The target is a DUF695 domain-containing protein from Cytophagales.

Target sequence: MWIASKNGFISIVQHRDMPDQVLLRARVKKDLESLFPSEEIIATPEADYGFRVFVSKEKAVEIISKQVMDIDYPNFKNAIAKIPNQRDKLDAYHDIWGVMWNYAKNQ

Starting nanobody, numbered sequentially along the chain: EVQLVESGGGLVQAGGSLRLSCAASGFTFSMNVMYWYRQAPGKEREWVAAILPKGKAFYADSVKGRFTISRDNSKNTVYLQMNSLKPEDTAVYYCNVLLYGKNDYAKDYWGQGTQVTVSS

Modelled complex:
Amino acid sequence: MWIASKNGFISIVQHRDMPDQVLLRARVKKDLESLFPSEEIIATPEADYGFRVFVSKEKAVEIISKQVMDIDYPNFKNAIAKIPNQRDKLDAYHDIWGVMWNYAKNQ
Amino acid sequence: EVQLVESGGGLVQAGGSLRLSCAASGFTFSMNVMYWYRQAPGKEREWVAAILPKGKAFYADSVKGRFTISRDNSKNTVYLQMNSLKPEDTAVYYCNVLLYGKNDYAKDYWGQGTQVTVSS
């Protein structure tokens, strides 16, 4: 699962061997630091996702639910433009919008 | 070259204890999650424990409360303290590291393993 939020861009996958754990992965450390102030963030500089956290599925549900409750904007990109440490992602988010627009147009 | 060398296996009676060690080289040990796995004859290799760079530990349900994983980053060594051993703990124990690469590729590295035999 991929999540784009006011807190950053996150990839969530199951842990290979620990069925009650998920791996929350980010390309930049700040996208995990705001969500996990107390958890160990593991650096993997050789990987595409340079940072990851081991999180219980229960804790991940709690964190995602809070991000939904914190939605207070009618337009995501306009909200990101107002967040100094996230607005460097605006061009990337516009490109994602464009890719999905072209996909839908060709259906 | 990544190398993982397990030691400390042997024969022990049920209820006994063993301490396994894994000496690691060829990668940045202090930045990587370390794993223990085991494989009994005729069975698939199974995960036993994991330890994060700063020491947070995770355990399979079958070993919780009996086994303790630890690490010494100054010695590039991971340990498995096995207490209250049962015959079903009999297996070859493997040290493992998963190293990530580009395009989300990852490669497992395994030691040669160390035999643990628990007699009834």

All structures and effects described here come from computation, and none was measured by experiment.

The first mutant is P53Y/F58N/Y100A. In the starting nanobody, CDR2 residue P53 rests on the target's I42, its neighbor F58 on M18, Q21 and F54, and Y100 of CDR3 on T44, A47 and R52. The mutant is predicted to bind far more weakly, and it has no reliable docked structure. Removing two aromatic rings from the interface is a plausible cause, though the replacements cannot be judged separately.

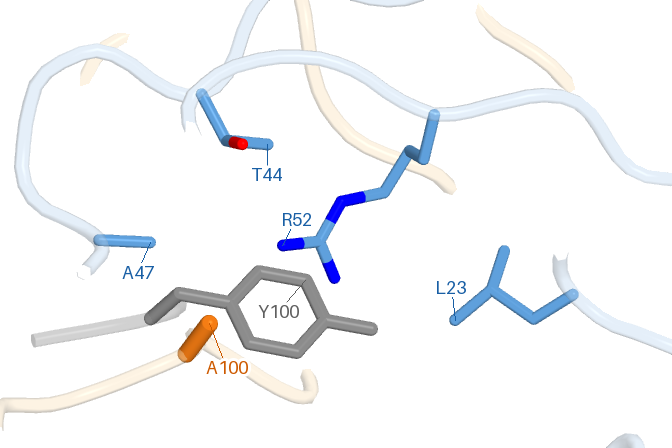
Y100A beside target L23, T44, A47 and R52, with the old side chain gray, the new one orange and target residues blue. Only one of the repeated predictions is pictured each time, with dashes for its possible hydrogen bonds; only those that persist from model to model count as bonds in the text.

P53L/L98E/N103G alters the proline on target I42, a CDR3 leucine that grazes target R16, and an asparagine whose backbone hydrogen-bonds to target D48. By the score it is greatly inferior to the starting design. Its placement is too uncertain to read contacts from, but losing a proline and gaining a glycine may loosen both loops.

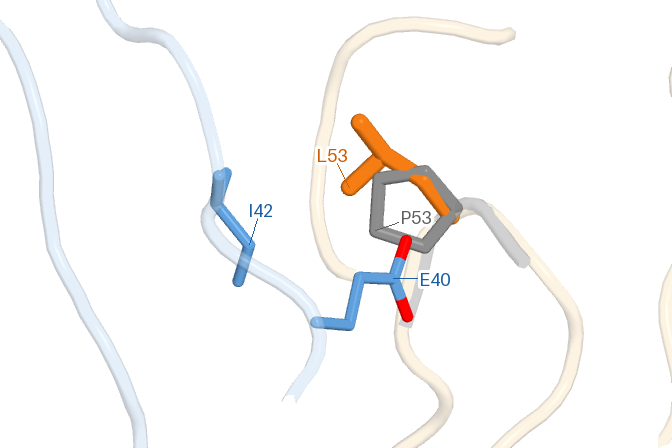
P53L beside target E40 and I42.

G101L adds a side chain in CDR3 where glycine only brushes the target's E46, A47 and D48. Tighter binding is predicted, and this becomes the working design. The leucine itself makes little contact, while binder Y100 shifts from target A47 to L23. The gain may come from restricting a flexible loop.

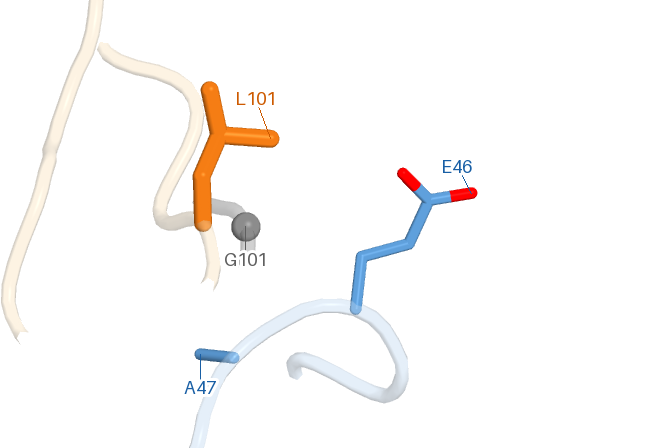
G101L beside target E46 and A47.

In L52Q/L99R/K107R, the CDR2 leucine being replaced lies against target E40, I42 and F54, while the two CDR3 residues have no persistent partner. The mutant is superior by the score, and all three replacements are carried forward. Binder R99 forms a salt bridge with target E46, Q52 keeps E40 and I42, and R107 stays free. The new charge pair on this acidic loop is an attractive explanation, although it is not tested alone.

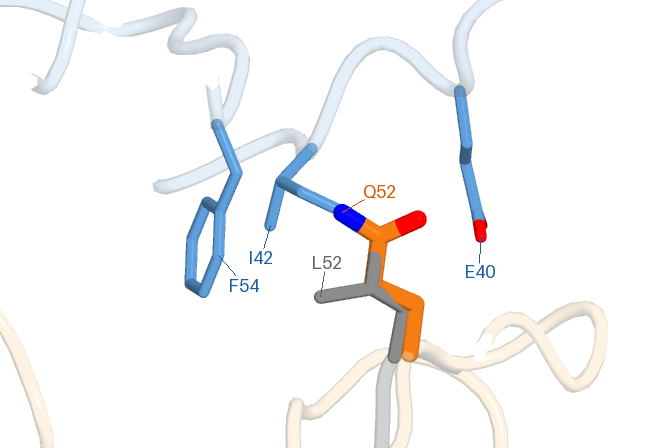
L52Q beside target E40, I42 and F54.

L98M/L101N replaces two leucines that, in the working design, now pack against target R16 and E46, respectively. Predicted binding is essentially unchanged, and the leucines stay. Methionine preserves the R16 contact. Asparagine touches the target only lightly, but binder D104 gains hydrogen bonds to the backbone of target D48 and Y49, which may compensate. Position 101 apparently need not be hydrophobic.

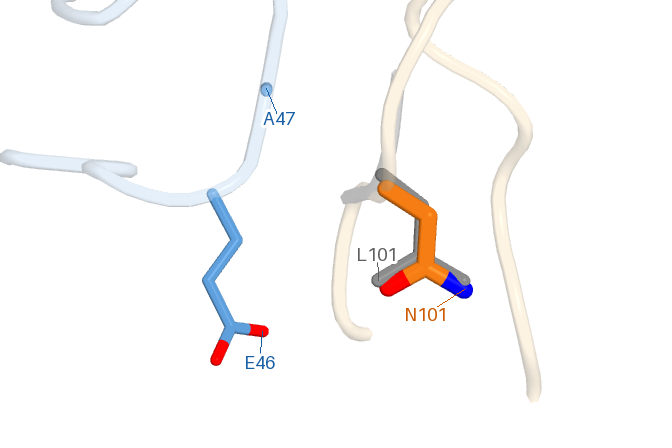
L101N beside target E46 and A47.

K56Y/L101I changes the CDR2 lysine paired with target E39 and the leucine on target E46. The score falls far below that of the working design. Tyrosine finds no lasting partner, and isoleucine scarcely reaches the E46 loop. Both the lost salt bridge and the poorer packing could contribute.

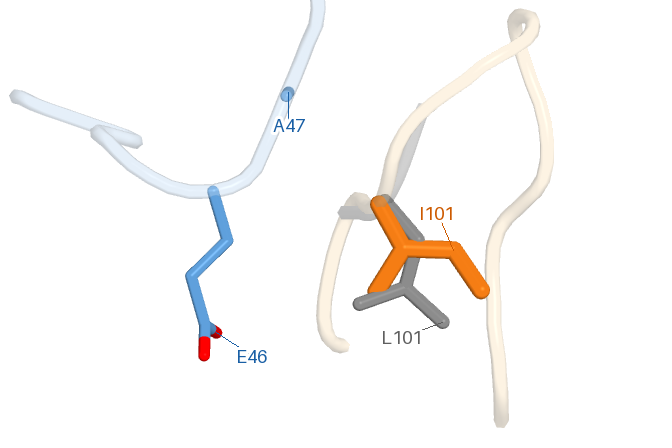
L101I beside target E46 and A47.

A50W/D104Y puts large aromatic side chains in place of a CDR2 alanine just touching target M18 and a CDR3 aspartate salt-bridged to target R25. Much weaker binding is predicted. The tryptophan reaches target H15, M18 and F54, but binder Y35 loses its hydrogen bond and packing with H15, which suggests crowding. The tyrosine lies on target D48 and cannot replace the charge pair.

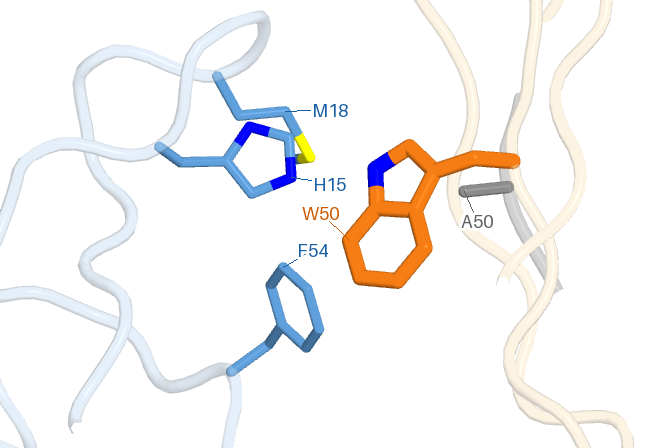
A50W beside target H15, M18 and F54.

D104G removes that same partner of target R25, with no accompanying replacement. This mutant is markedly inferior by the score. The salt bridge disappears, as does the backbone hydrogen bond from binder N103 to target D48. The aspartate probably both supplies a complementary charge and helps hold CDR3 in position.

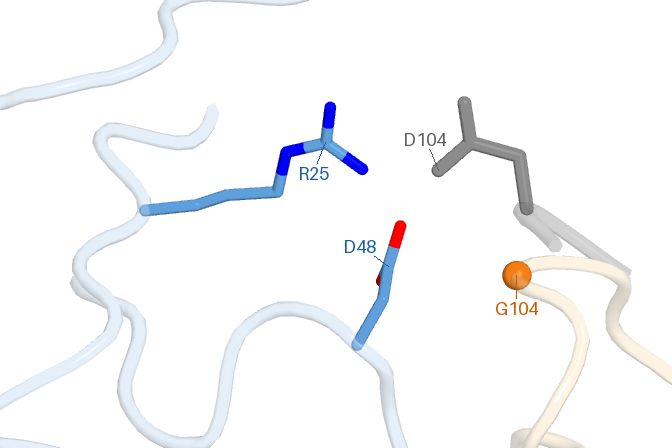
D104G beside target R25 and D48.

Q52L/R99L/L101G restores the starting residues at positions now contacting target E40 and I42 (Q52) and E46 (R99 and L101). It is predicted to bind far more weakly than the working design. Leucine 52 regains target F54, but the salt bridge and packing at E46 are gone. Because only K107R remains, that replacement seems unable to account for the earlier gains by itself.

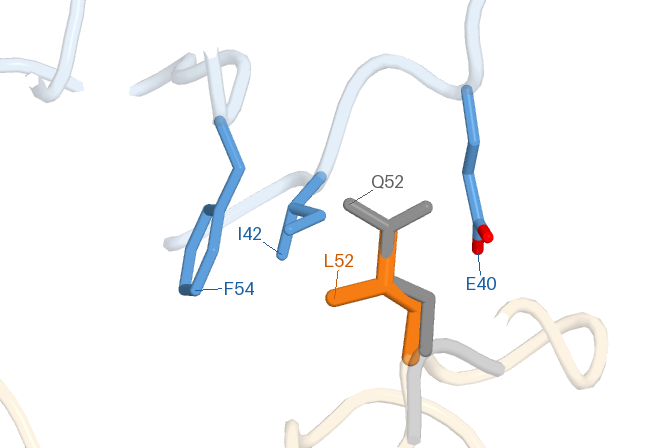
Q52L beside target E40, I42 and F54.

M31K/L98P pairs a change in CDR1, where methionine skims target I42 and A43, with one at the leucine on target R16. The mutant is predicted to bind more tightly and becomes the working design. Neither new residue makes much contact. Elsewhere, binder Y35 gains target D17, Q52 moves from target I42 to F54, and Y37 loses its hydrogen bond to target R16. Proline may stiffen the base of CDR3 and lysine may suit the acidic surface, but the contacts do not settle the cause.

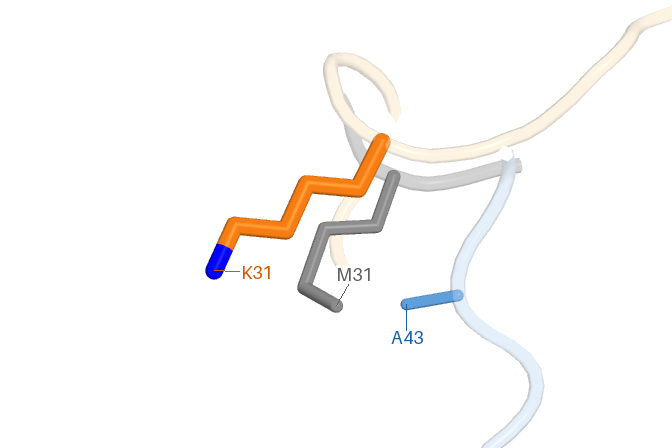
M31K beside target A43.

P53S/K102Q replaces the proline, now lying on target E40 and I42, and a CDR3 lysine that shares a backbone hydrogen bond with target E46. By the score the result is inferior. Serine hydrogen-bonds to E40 but gives up the packing on I42, and glutamine leans on target D48 without the E46 bond. The new polar contacts apparently do not repay these losses, which also include a positive charge near acidic residues.

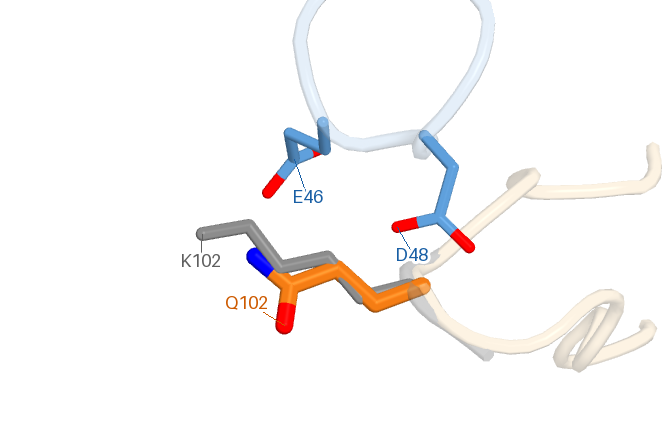
K102Q beside target E46 and D48.

In P98D/L101I, the outgoing proline lies at the edge of target R16 and the leucine against target E46. Predicted binding weakens greatly. This happens even though binder D98 pairs with R16 and binder D104 with target R52. Isoleucine again makes only slight contact, and the loop loses the constraint of proline, so added salt bridges are evidently no guarantee of a better score.

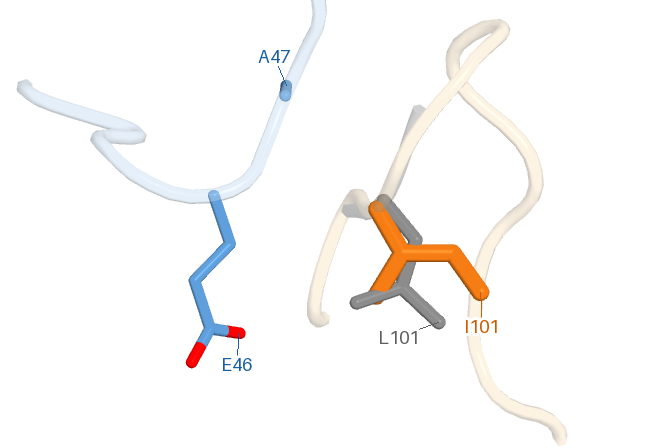
L101I beside target E46 and A47.

F58L/Y100L/L101V shrinks three side chains: the phenylalanine on target M18, Q21 and F54, the tyrosine on target T44 and R52, and the leucine on target E46. The mutant scores far below the working design. Leucine 100 keeps the tyrosine's partners, but leucine 58 retains only M18, and valine largely withdraws from E46. The smaller residues probably leave the interface underfilled.

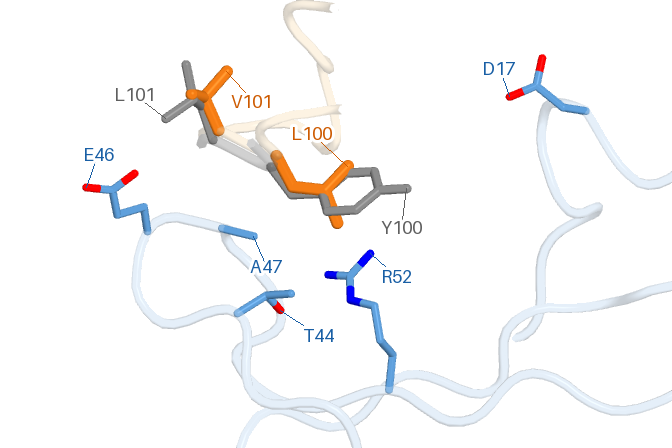
Y100L and L101V beside target D17, T44, E46, A47 and R52.

Q52F/R99Q alters the glutamine on target E40 and F54 and the arginine paired with target E46. A large loss of affinity is predicted. Glutamine 99 has no stable contact. Phenylalanine 52 keeps its predecessor's partners, but binder V33 and F58 both lose target F54, suggesting that the new ring disturbs its neighbors' packing.

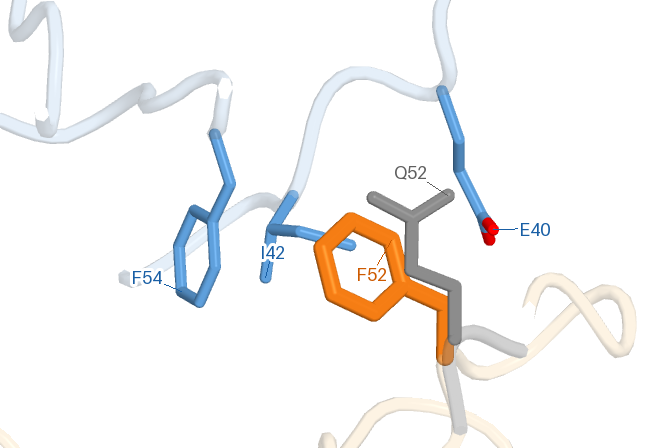
Q52F beside target E40, I42 and F54.

R99Y/Y100F/K102R changes the CDR3 residues that provide the salt bridge to target E46, the packing on T44 and R52, and the backbone bond to E46. It is about level by the score, and the working design is retained. Tyrosine 99 and arginine 102 touch the target only lightly, while phenylalanine 100 packs on target R16 and R52 and forms a backbone hydrogen bond with A47. The E46 salt bridge thus appears dispensable when other contacts can compensate.

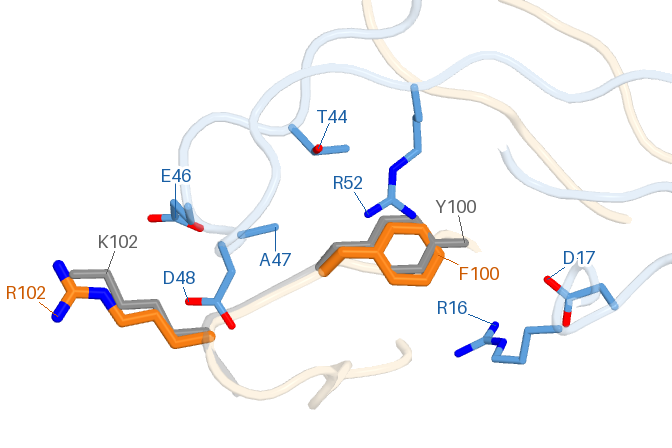
Y100F and K102R beside target R16, D17, T44, E46, A47, D48 and R52.

F58W/K102Y enlarges the ring on target M18, Q21 and F54 and replaces the lysine whose backbone bonds to target E46. The mutant is expected to bind much more weakly. Tryptophan loses Q21, binder Q52 loses target F54, and tyrosine rests on target D48 without the E46 bond. The larger ring may fit poorly, and the lost positive charge may add to the cost.

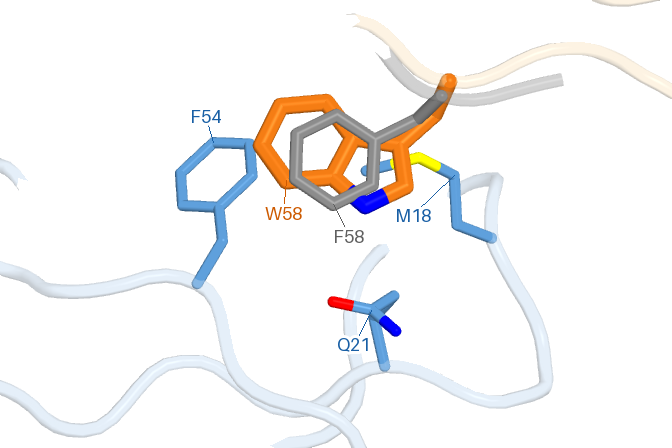
F58W beside target M18, Q21 and F54.

Q52R/P98L/L101G acts on the glutamine at target E40 and F54, the proline near target R16, and the leucine on target E46. It is far inferior by the score. The new arginine pairs with target E39 and hydrogen-bonds to the backbone of target F54, and leucine 98 packs on R16. However, binder Y35 loses its packing on target H15 and D17, and P53 leaves target I42. Undoing both CDR3 replacements may outweigh any benefit from the arginine.

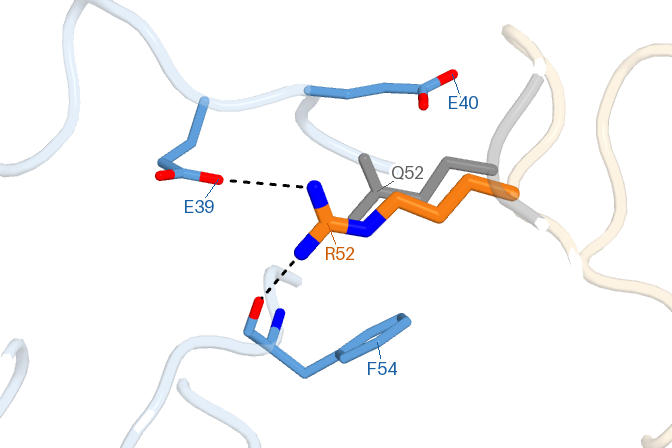
Q52R beside target E39, E40 and F54.

L101I on its own exchanges the leucine on target E46 for an isomer. Weaker binding is predicted. The packing on E46 fades, and binder Y35 loses target D17. Isoleucine and valine branch at the beta carbon, whereas leucine and the apparently tolerated asparagine do not, so branching next to the backbone probably suits this loop poorly. That may explain part of the losses in the earlier mutants carrying isoleucine or valine here.

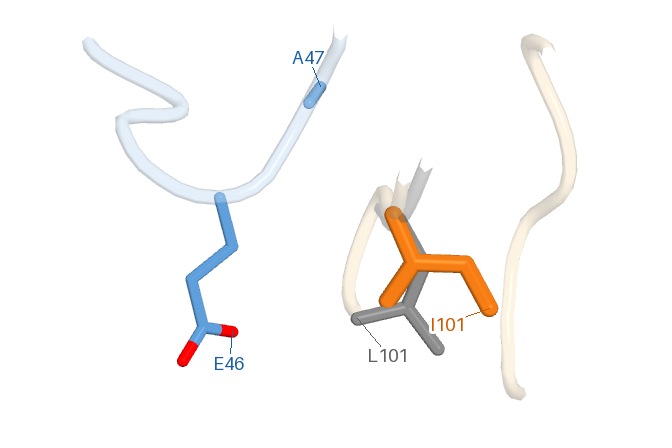
L101I beside target E46 and A47.

D104G is next made in the present working design, where the aspartate pairs with target R25 but also lies near the like charge of target D48. The mutant is inferior by the score. Along with the salt bridge, the contacts of binder L101 and K102 with target E46 disappear. Any relief from repulsion seems smaller than the cost of losing this anchor.

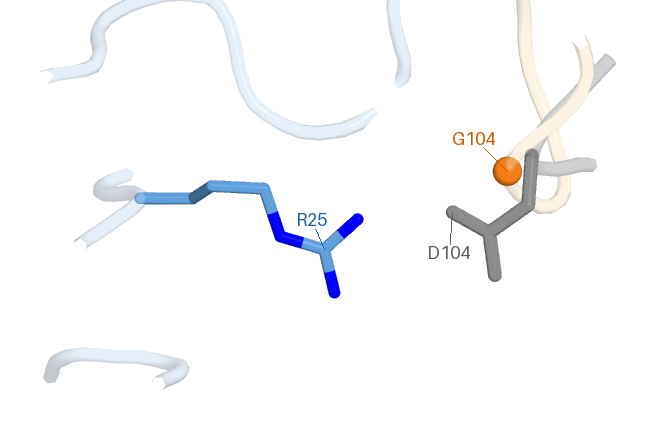
D104G beside target R25.

The best design overall carries M31K/L52Q/L98P/L99R/G101L/K107R. It is predicted to bind far more tightly than the starting nanobody, and its interface is modelled with confidence.

Final sequence: EVQLVESGGGLVQAGGSLRLSCAASGFTFSKNVMYWYRQAPGKEREWVAAIQPKGKAFYADSVKGRFTISRDNSKNTVYLQMNSLKPEDTAVYYCNVPRYLKNDYARDYWGQGTQVTVSS

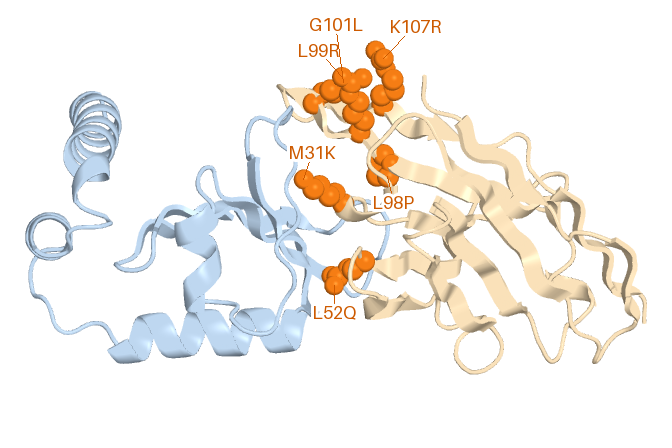
The final complex, with the target pale blue, the binder pale orange and side chains that differ from the start as orange spheres.

The predictions favor a binder that combines close packing around the target's M18, I42 and F54 with complementary charges nearby. Binder V33, Q52, P53 and F58 cover that patch, with Y35, Y37 and W47 along the target's H15 to P19 loop. Binder K56, R99, D104 and D108 pair with target E39, E46, R25 and R16, respectively.

The clearest preferences, resting on single replacements, are for aspartate over glycine at binder position 104 and for leucine over glycine or isoleucine at 101. Combined replacements give more tentative support to phenylalanine at 58, an aromatic ring at 100, proline at 53 and 98, and positive charges at 56 and 102. Arginine suits 99, though tyrosine is tolerated alongside other changes.

The predictions argue against beta-branching at 101 and, less directly, against large rings at 50 and 52 or a change of ring size at 58. They give little support to adding a salt bridge or hydrogen bond at the expense of existing packing or loop shape.